Scientist: An isoleucine near the target's C-terminus sits among four side chains from two helices of our 83-residue minibinder. The target is a VRR-NUC domain-containing protein.

The target sequence is: MRESTLERQLVNAVARIGGRAEKWTCPGNSGVPDRIVILPGGRVAFVEMKAPGKPLRPLQQKWARTLQELGHKVYKIDSVEGINRFIAKVILDEI

The starting binder is: SPSPESRRRARNHLTIFIDTIRFLMRHGELRLARAVLRKARRFQRANGLNGAAAEAPEDEDEMSEEEIERRIELLERAVRRLQ

Co-folded model of the target and the binder:
């Protein structure tokens, strides 16, 4: 499955539960997560979409660690199963 | 008592919970499926959705409160069997 197809499925799944999954950029800073996920109740998570089996690149790993050290949730999603596990965690208020 | 719009939104939300539970069970994620199922019950109760008093939805594609209750009951039984 292509990464763009997974991204579309994530956006739709997040919208169904009342959130927004938006692309974002940080000028001058490569490797930020693909999407910021904004959820009801003031919750925010960062999502990196990858094609199945593709690892995070070094700059993406650095950004994920930095965001986690600041207390944010960062998820790598490379499958429909990953999307559904992410949605389950949102439903359970684990984000 | 919730408005018809609020009840419809709550029914739609519960169908997402049901779909998520079914997917998690199909893929062997029983711990998460049980947790989402417990949350679905709390959400159903909090929004006043009881299958016995529910009106049929206008749109035949929408799931009734009675059908939601039936599906949740079936999922609860299925989860118990797989433990």
């Amino acid at each position: 499955m292509r990464e763009s197809t997974l991204e579309r499925q994530l956006v739709n799944a997040v919208a169904r539960i009342g959130g927004r999954a938006e692309k974002w950029t940080c000028p001058g800073n490569s490797g930020v997560p693909d999407r910021i996920v904004i959820l009801p109740g003031g919750r925010v998570a960062f999502v990196e979409m990858k094609a199945p089996g593709k690892p995070l690149r070094p700059l993406q790993q650095k950004w994920a660690r930095t965001l986690q050290e600041l207390g944010h949730k960062v998820y790598k999603i490379d499958s429909v199963e990953g999307i559904n596990r992410f949605i389950a965690k949102v439903i359970l208020d684990e984000i | 008592s919730p408005s018809p719009e609020s009840r419809r939104r709550a029914r739609n939300h519960l169908t997402i919970f049901i779909d998520t539970i079914r997917f998690l069970m199909r893929h062997g994620e029983l711990r998460l499926a049980r947790a989402v199922l417990r949350k679905a019950r709390r959400f159903q109760r909090a929004n006043g959705l009881n299958g016995a008093a529910a009106e049929a939805p206008e749109d035949e594609d929408e799931m009734s409160e009675e059908e939601i209750e039936r599906r949740i009951e079936l999922l609860e039984r299925a989860v118990r069997r797989l433990q």

Colleague: The structures and binding effects are all computed, not measured, and may be mistaken. Each round makes one mutation in the parent, meaning the best design so far, and is judged against it.

Scientist: Take L24Y. Leu24, on the binder's first helix, only grazes the target's Arg85 and Ala88. What does tyrosine do?

Colleague: It brings a large predicted loss. The variant has no reliable bound structure, so any reason is an inference, but the ring may be too bulky for the space leucine occupies.

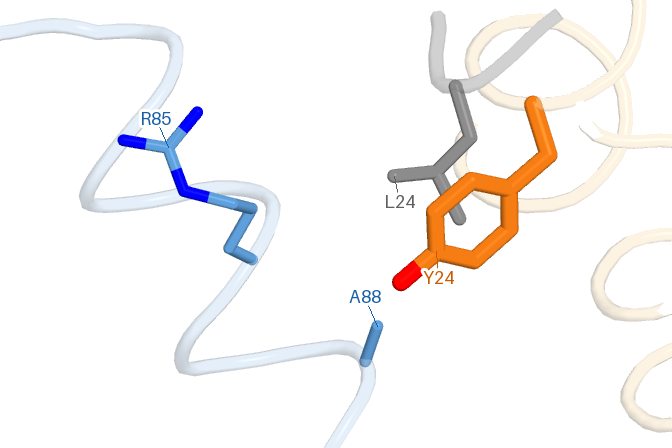
L24Y, with the old side chain in gray, the new one in orange, and target residues Arg85 and Ala88 in blue. The close-ups each come from a single predicted structure, whose polar contacts are dashed; the description keeps to bonds found in a majority of the models.

Scientist: On the binder's second helix, Leu32 lightly brushes the target's Arg85 and Leu92. How does L32F fare?

Colleague: Predicted binding is about the same, so the parent stays. Phe32 rests against Leu92. Binder residues Ile16, Phe23 and Leu24 pick up contacts with target residues Ile87, Arg85 and Ala88, respectively. Meanwhile, the binder's Phe23, Glu29 and Ala35 part from the target's Val80, Arg85 and Leu92. These shifts may simply cancel.

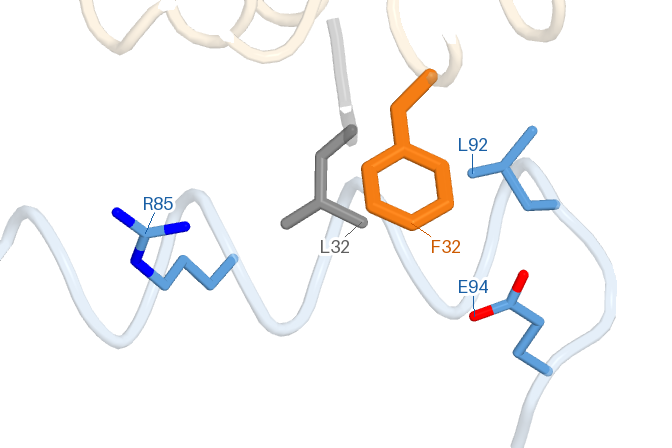
L32F beside target residues Arg85, Leu92 and Glu94.

Scientist: Glu29, in the binder's loop, forms a salt bridge with the target's Arg85. What about E29V?

Colleague: That variant is predicted to bind worse, and its placement is uncertain. Valine cannot pair with arginine, and its branched shape may suit the loop poorly. The bridge disappears in L32F at no net cost, so it may not be the whole explanation.

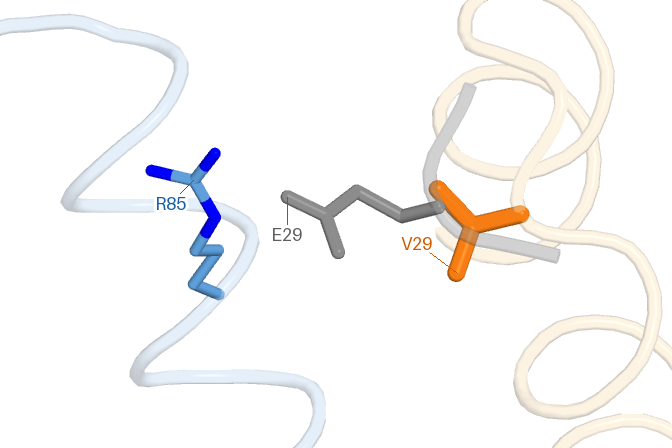
E29V beside target residue Arg85.

Scientist: The binder's Val36, on the second helix, nestles among the target's Ala88, Ile91 and Leu92. What happens with V36L?

Colleague: The modelled interface deteriorates, with no dependable arrangement to inspect. Leucine is still hydrophobic, but it is longer and branches farther out, which suggests this patch is sensitive to shape.

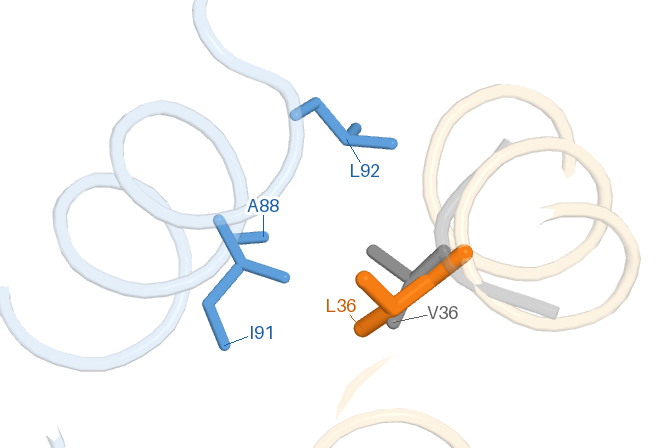
V36L with target residues Ala88, Ile91 and Leu92.

Scientist: One turn along, the binder's Lys39 lies against the target's Ile91 and forms a salt bridge with its Asp93. And K39H?

Colleague: By the model, it is less likely to bind, and its contacts are unresolved. Lysine offers a flexible hydrocarbon stem and a positive tip. Histidine, shorter and mostly neutral, probably cannot do both jobs.

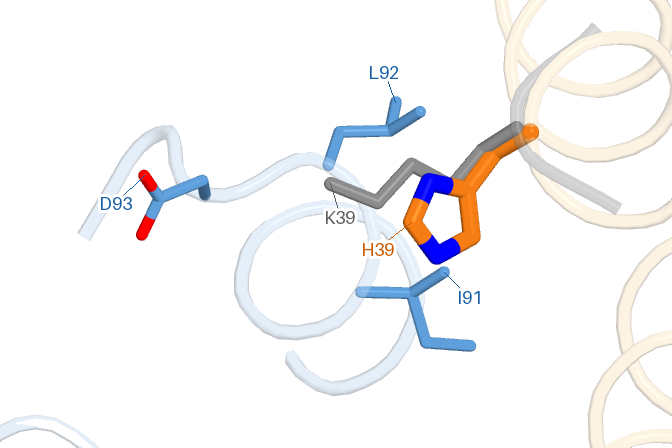
K39H with target residues Ile91, Leu92 and Asp93.

Scientist: Phe23, on the binder's first helix, covers the target's Val80, Glu81 and Asn84. How does F23W compare?

Colleague: It gives a predicted loss and no trustworthy complex. Tryptophan keeps the aromatic character, but its double ring may not settle along the target helix as the single ring does.

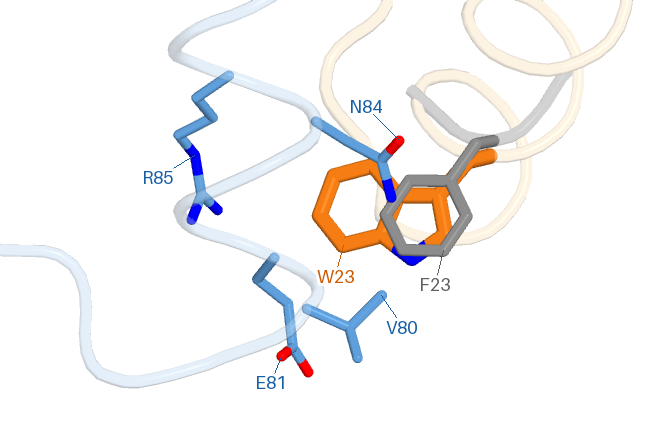
F23W with target residues Val80, Glu81, Asn84 and Arg85.

Scientist: Ala35, on the binder's second helix, touches the target's Leu92. What comes of A35F?

Colleague: The modelled interface deteriorates sharply, and the binder cannot be placed with confidence. Although Leu92 is hydrophobic, a rigid, nonpolar ring may fit badly here, close to the target's acidic tail.

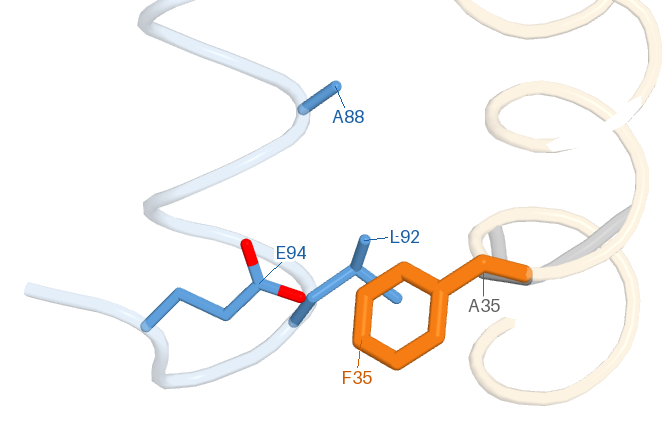
A35F laid onto the earlier design's pose, with target residues Ala88, Leu92 and Glu94.

Scientist: Back to the binder's Leu24 and its glancing contact with the target's Arg85 and Ala88. What does L24I do?

Colleague: It is predicted to bind worse, with no clear binding mode. Isoleucine matches leucine in size but branches next to the backbone, which helices tolerate less well. Taken with tyrosine, this suggests leucine's particular shape matters, perhaps within the binder itself. Its faint target contacts explain little.

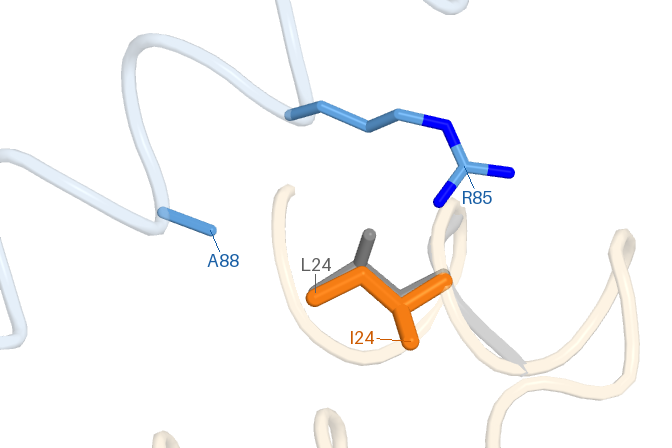
L24I beside target residues Arg85 and Ala88.

Scientist: Phe17, on the binder's first helix, leans on the target's Ile91. Where does F17L leave us?

Colleague: With a predicted loss and an uncertain structure. Leucine has less reach and lacks the flat face of a ring, so it may cover Ile91 less fully.

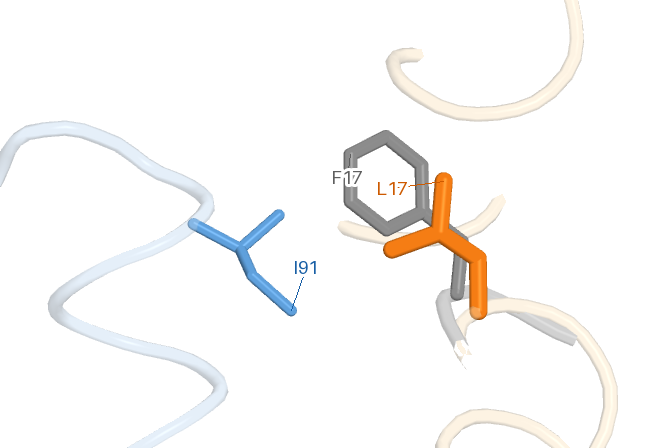
F17L beside target residue Ile91.

Scientist: V36S puts serine where the binder's valine meets the target's Ala88, Ile91 and Leu92. What follows?

Colleague: The model makes it far less likely to bind and offers no firm geometry. A small polar side chain probably leaves that hydrophobic patch underfilled, with no good partner for its hydroxyl.

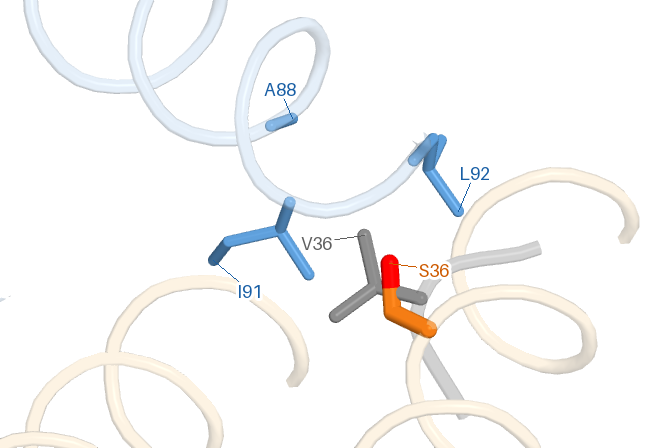
V36S with target residues Ala88, Ile91 and Leu92.

Scientist: And E29Q, at the binder's loop glutamate that pairs with the target's Arg85?

Colleague: The modelled interface deteriorates, so the starting design is still the parent. The new contacts cannot be read reliably. Glutamine keeps roughly the shape but drops the charge, so both replacements point to the negative charge being useful in this parent.

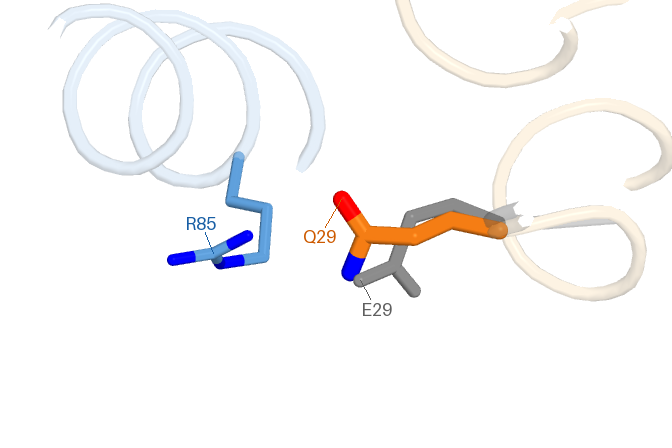
E29Q laid onto the earlier design's pose, with target residue Arg85.

Scientist: What about A35R, where the binder's alanine touches the target's Leu92?

Colleague: That is a predicted gain, and it becomes the parent. Arg35 keeps the Leu92 contact and adds a salt bridge to the target's Glu94, while the binder's Leu32 now meets the target's Ala88. So size alone is unlikely to explain the phenylalanine result. Arginine can probably bend along Leu92 and deliver a positive charge to the acidic tail.

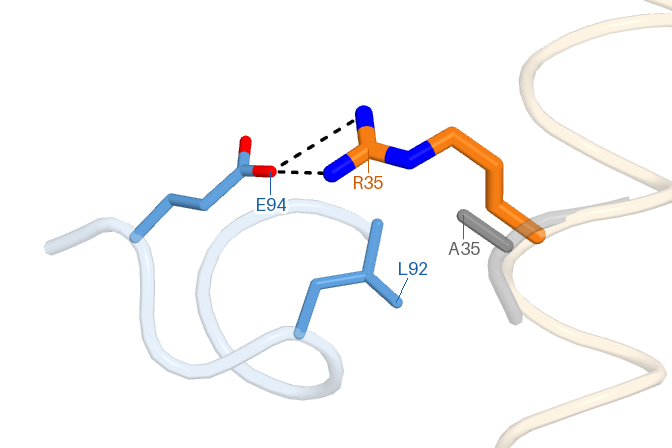
A35R beside target residues Leu92 and Glu94.

Scientist: In this parent, the binder's Leu24 sits against the target's Asn84. How does L24Y fare here?

Colleague: It is predicted to bind far worse, again without a settled structure. The same result in two backgrounds strengthens the inference that tyrosine does not fit this position.

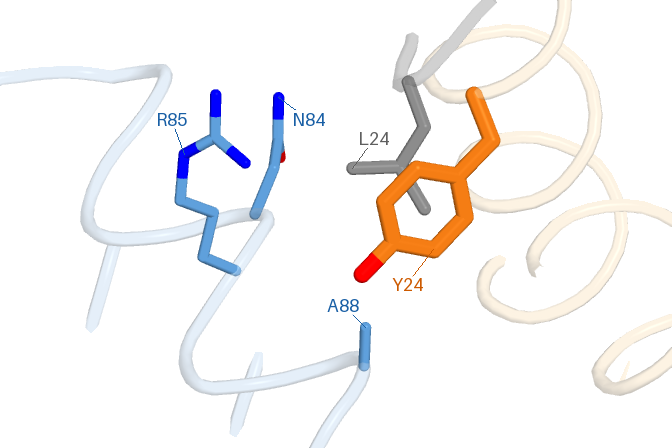
L24Y with target residues Asn84, Arg85 and Ala88.

Scientist: The binder's Val36 still contacts the target's Ala88, Ile91 and Leu92. What does V36R give?

Colleague: A large predicted loss, with no credible placement. Arginine here would probably force a long, charged group into a hydrophobic patch. Alongside leucine and serine, it suggests this position needs something both compact and nonpolar.

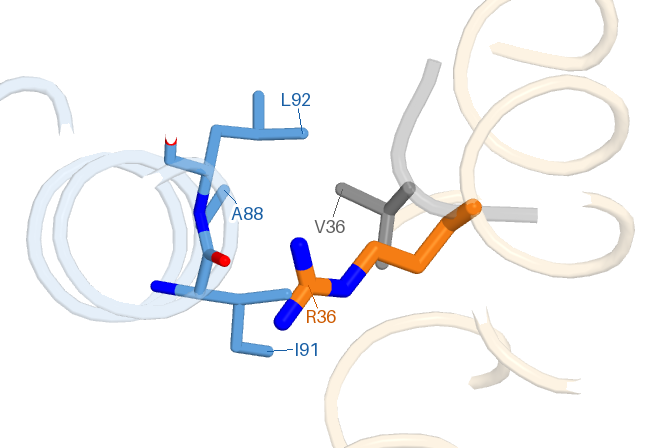
V36R laid onto the earlier design's pose, with target residues Ala88, Ile91 and Leu92.

Scientist: The binder's Leu32 now rests on the target's Arg85 and Ala88. What happens with L32K?

Colleague: The modelled interface improves greatly, and L32K joins A35R in the parent. Lys32 lies against the target's Leu92 and forms a salt bridge with its Glu94. Phenylalanine also reaches Leu92 in the earlier parent without a gain, so the charge is the likely difference.

Other contacts move too. The binder's Arg35 hydrogen-bonds to the Leu92 backbone, its Ile16 reaches the target's Ala13, and its Phe23 trades the target's Val80 for Arg85. The binder's His27 stops packing against the target's Glu81, and its Glu29 loses the bridge to Arg85. That wider adjustment may contribute.

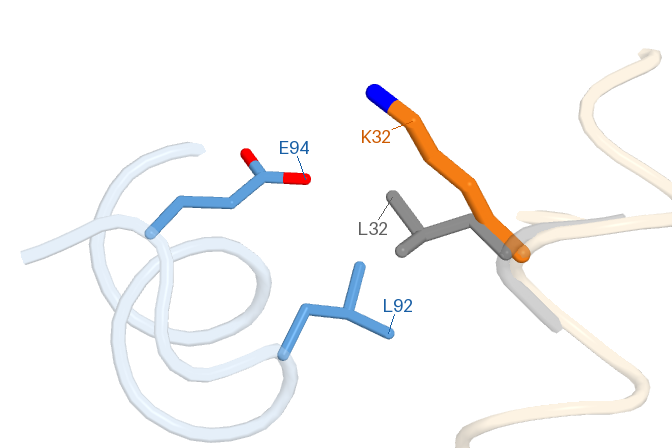
L32K, with the old binder laid onto the new pose, beside target residues Leu92 and Glu94.

Scientist: His27, at the end of the binder's first helix, has a hydrogen bond to the target's Glu81 in this parent. What about H27S?

Colleague: Predicted binding is essentially unchanged, and the parent keeps histidine. Ser27 makes no lasting contact with the target. Elsewhere, the binder's Arg35 regains a bridge to the target's Glu94, and its Lys39 touches the target's Leu92. Either the hydrogen bond is worth little or those contacts offset it.

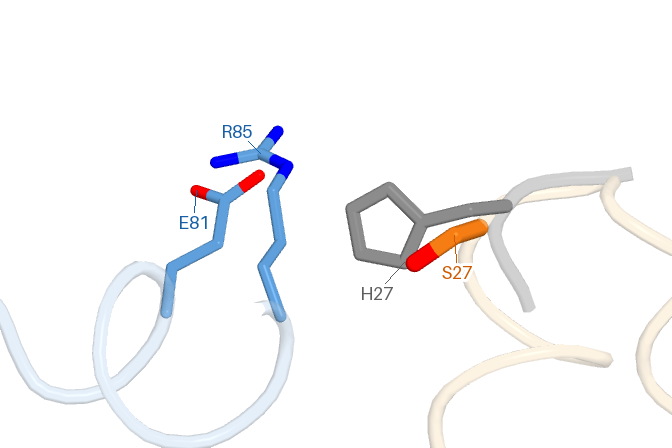
H27S beside target residues Glu81 and Arg85.

Scientist: The binder's Lys39 still lies on the target's Ile91 and pairs with its Asp93. How does K39W compare?

Colleague: It is much less likely to bind, by the model. Trp39 contacts both Ile91 and Leu92 on the target, but the salt bridge is gone. As with histidine, the missing positive charge is a plausible cause, and extra hydrophobic contact does not appear to replace it.

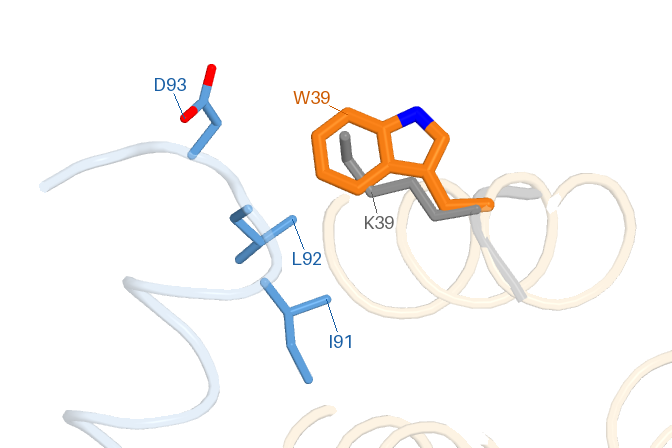
K39W with target residues Ile91, Leu92 and Asp93.

Scientist: Ile16, on the binder's first helix, touches the target's Ala13, Arg16 and Ile17. What does I16A do?

Colleague: It is predicted to bind better and is carried forward. The binder's Ala16 keeps only the contact with the target's Arg16. The backbone of the binder's Thr15 gains a hydrogen bond to that arginine, and the binder's Lys39 adds contact with the target's Leu92. A smaller side chain may give the arginine room to approach, and alanine also suits a helix.

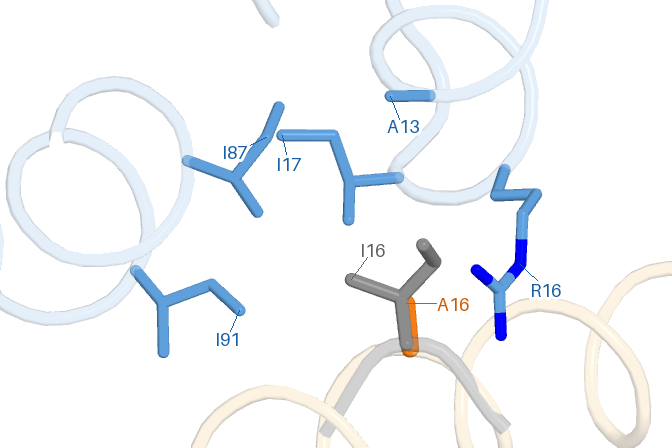
I16A with target residues Ala13, Arg16, Ile17, Ile87 and Ile91.

Scientist: Which design ranks best overall?

Colleague: The one combining I16A, L32K and A35R. It is predicted to bind far better than the start, and its interface is modelled with confidence.

Its sequence is: SPSPESRRRARNHLTAFIDTIRFLMRHGELRKARRVLRKARRFQRANGLNGAAAEAPEDEDEMSEEEIERRIELLERAVRRLQ

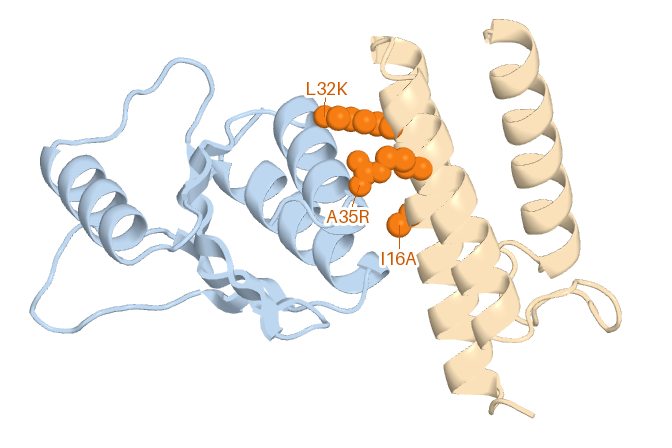
The whole final complex, with the target in pale blue, the binder in pale orange, and side chains that differ from the start as orange spheres.

Scientist: So what does this target want from a binder?

Colleague: The predictions favor a closely fitted hydrophobic center over the target's Ala88, Ile91 and Leu92. The binder covers it with compact Val36, aromatic Phe17 and Thr20, though the threonine is untested. Nearby, its Phe23 lies along the target's Asn84 and Arg85.

Toward the target's acidic tail, they favor long, flexible, positive side chains at binder positions 32, 35 and 39. All three touch the target's Leu92. Lys32 pairs with the target's Glu94 and Lys39 with its Asp93, while Arg35 hydrogen-bonds to its backbone. Around the target's Arg16, they favor a small residue at binder position 16, with the binder's Thr15 and Asp19 supplying hydrogen bonds and a salt bridge.

Binder position 27 tolerates serine, and position 29 prefers glutamate in the starting design, although its bridge is absent from the best one. The predictions argue against rings at binder positions 35 and 39, larger or polar residues at 36, leucine at 17, tryptophan at 23, and tyrosine or isoleucine in place of Leu24.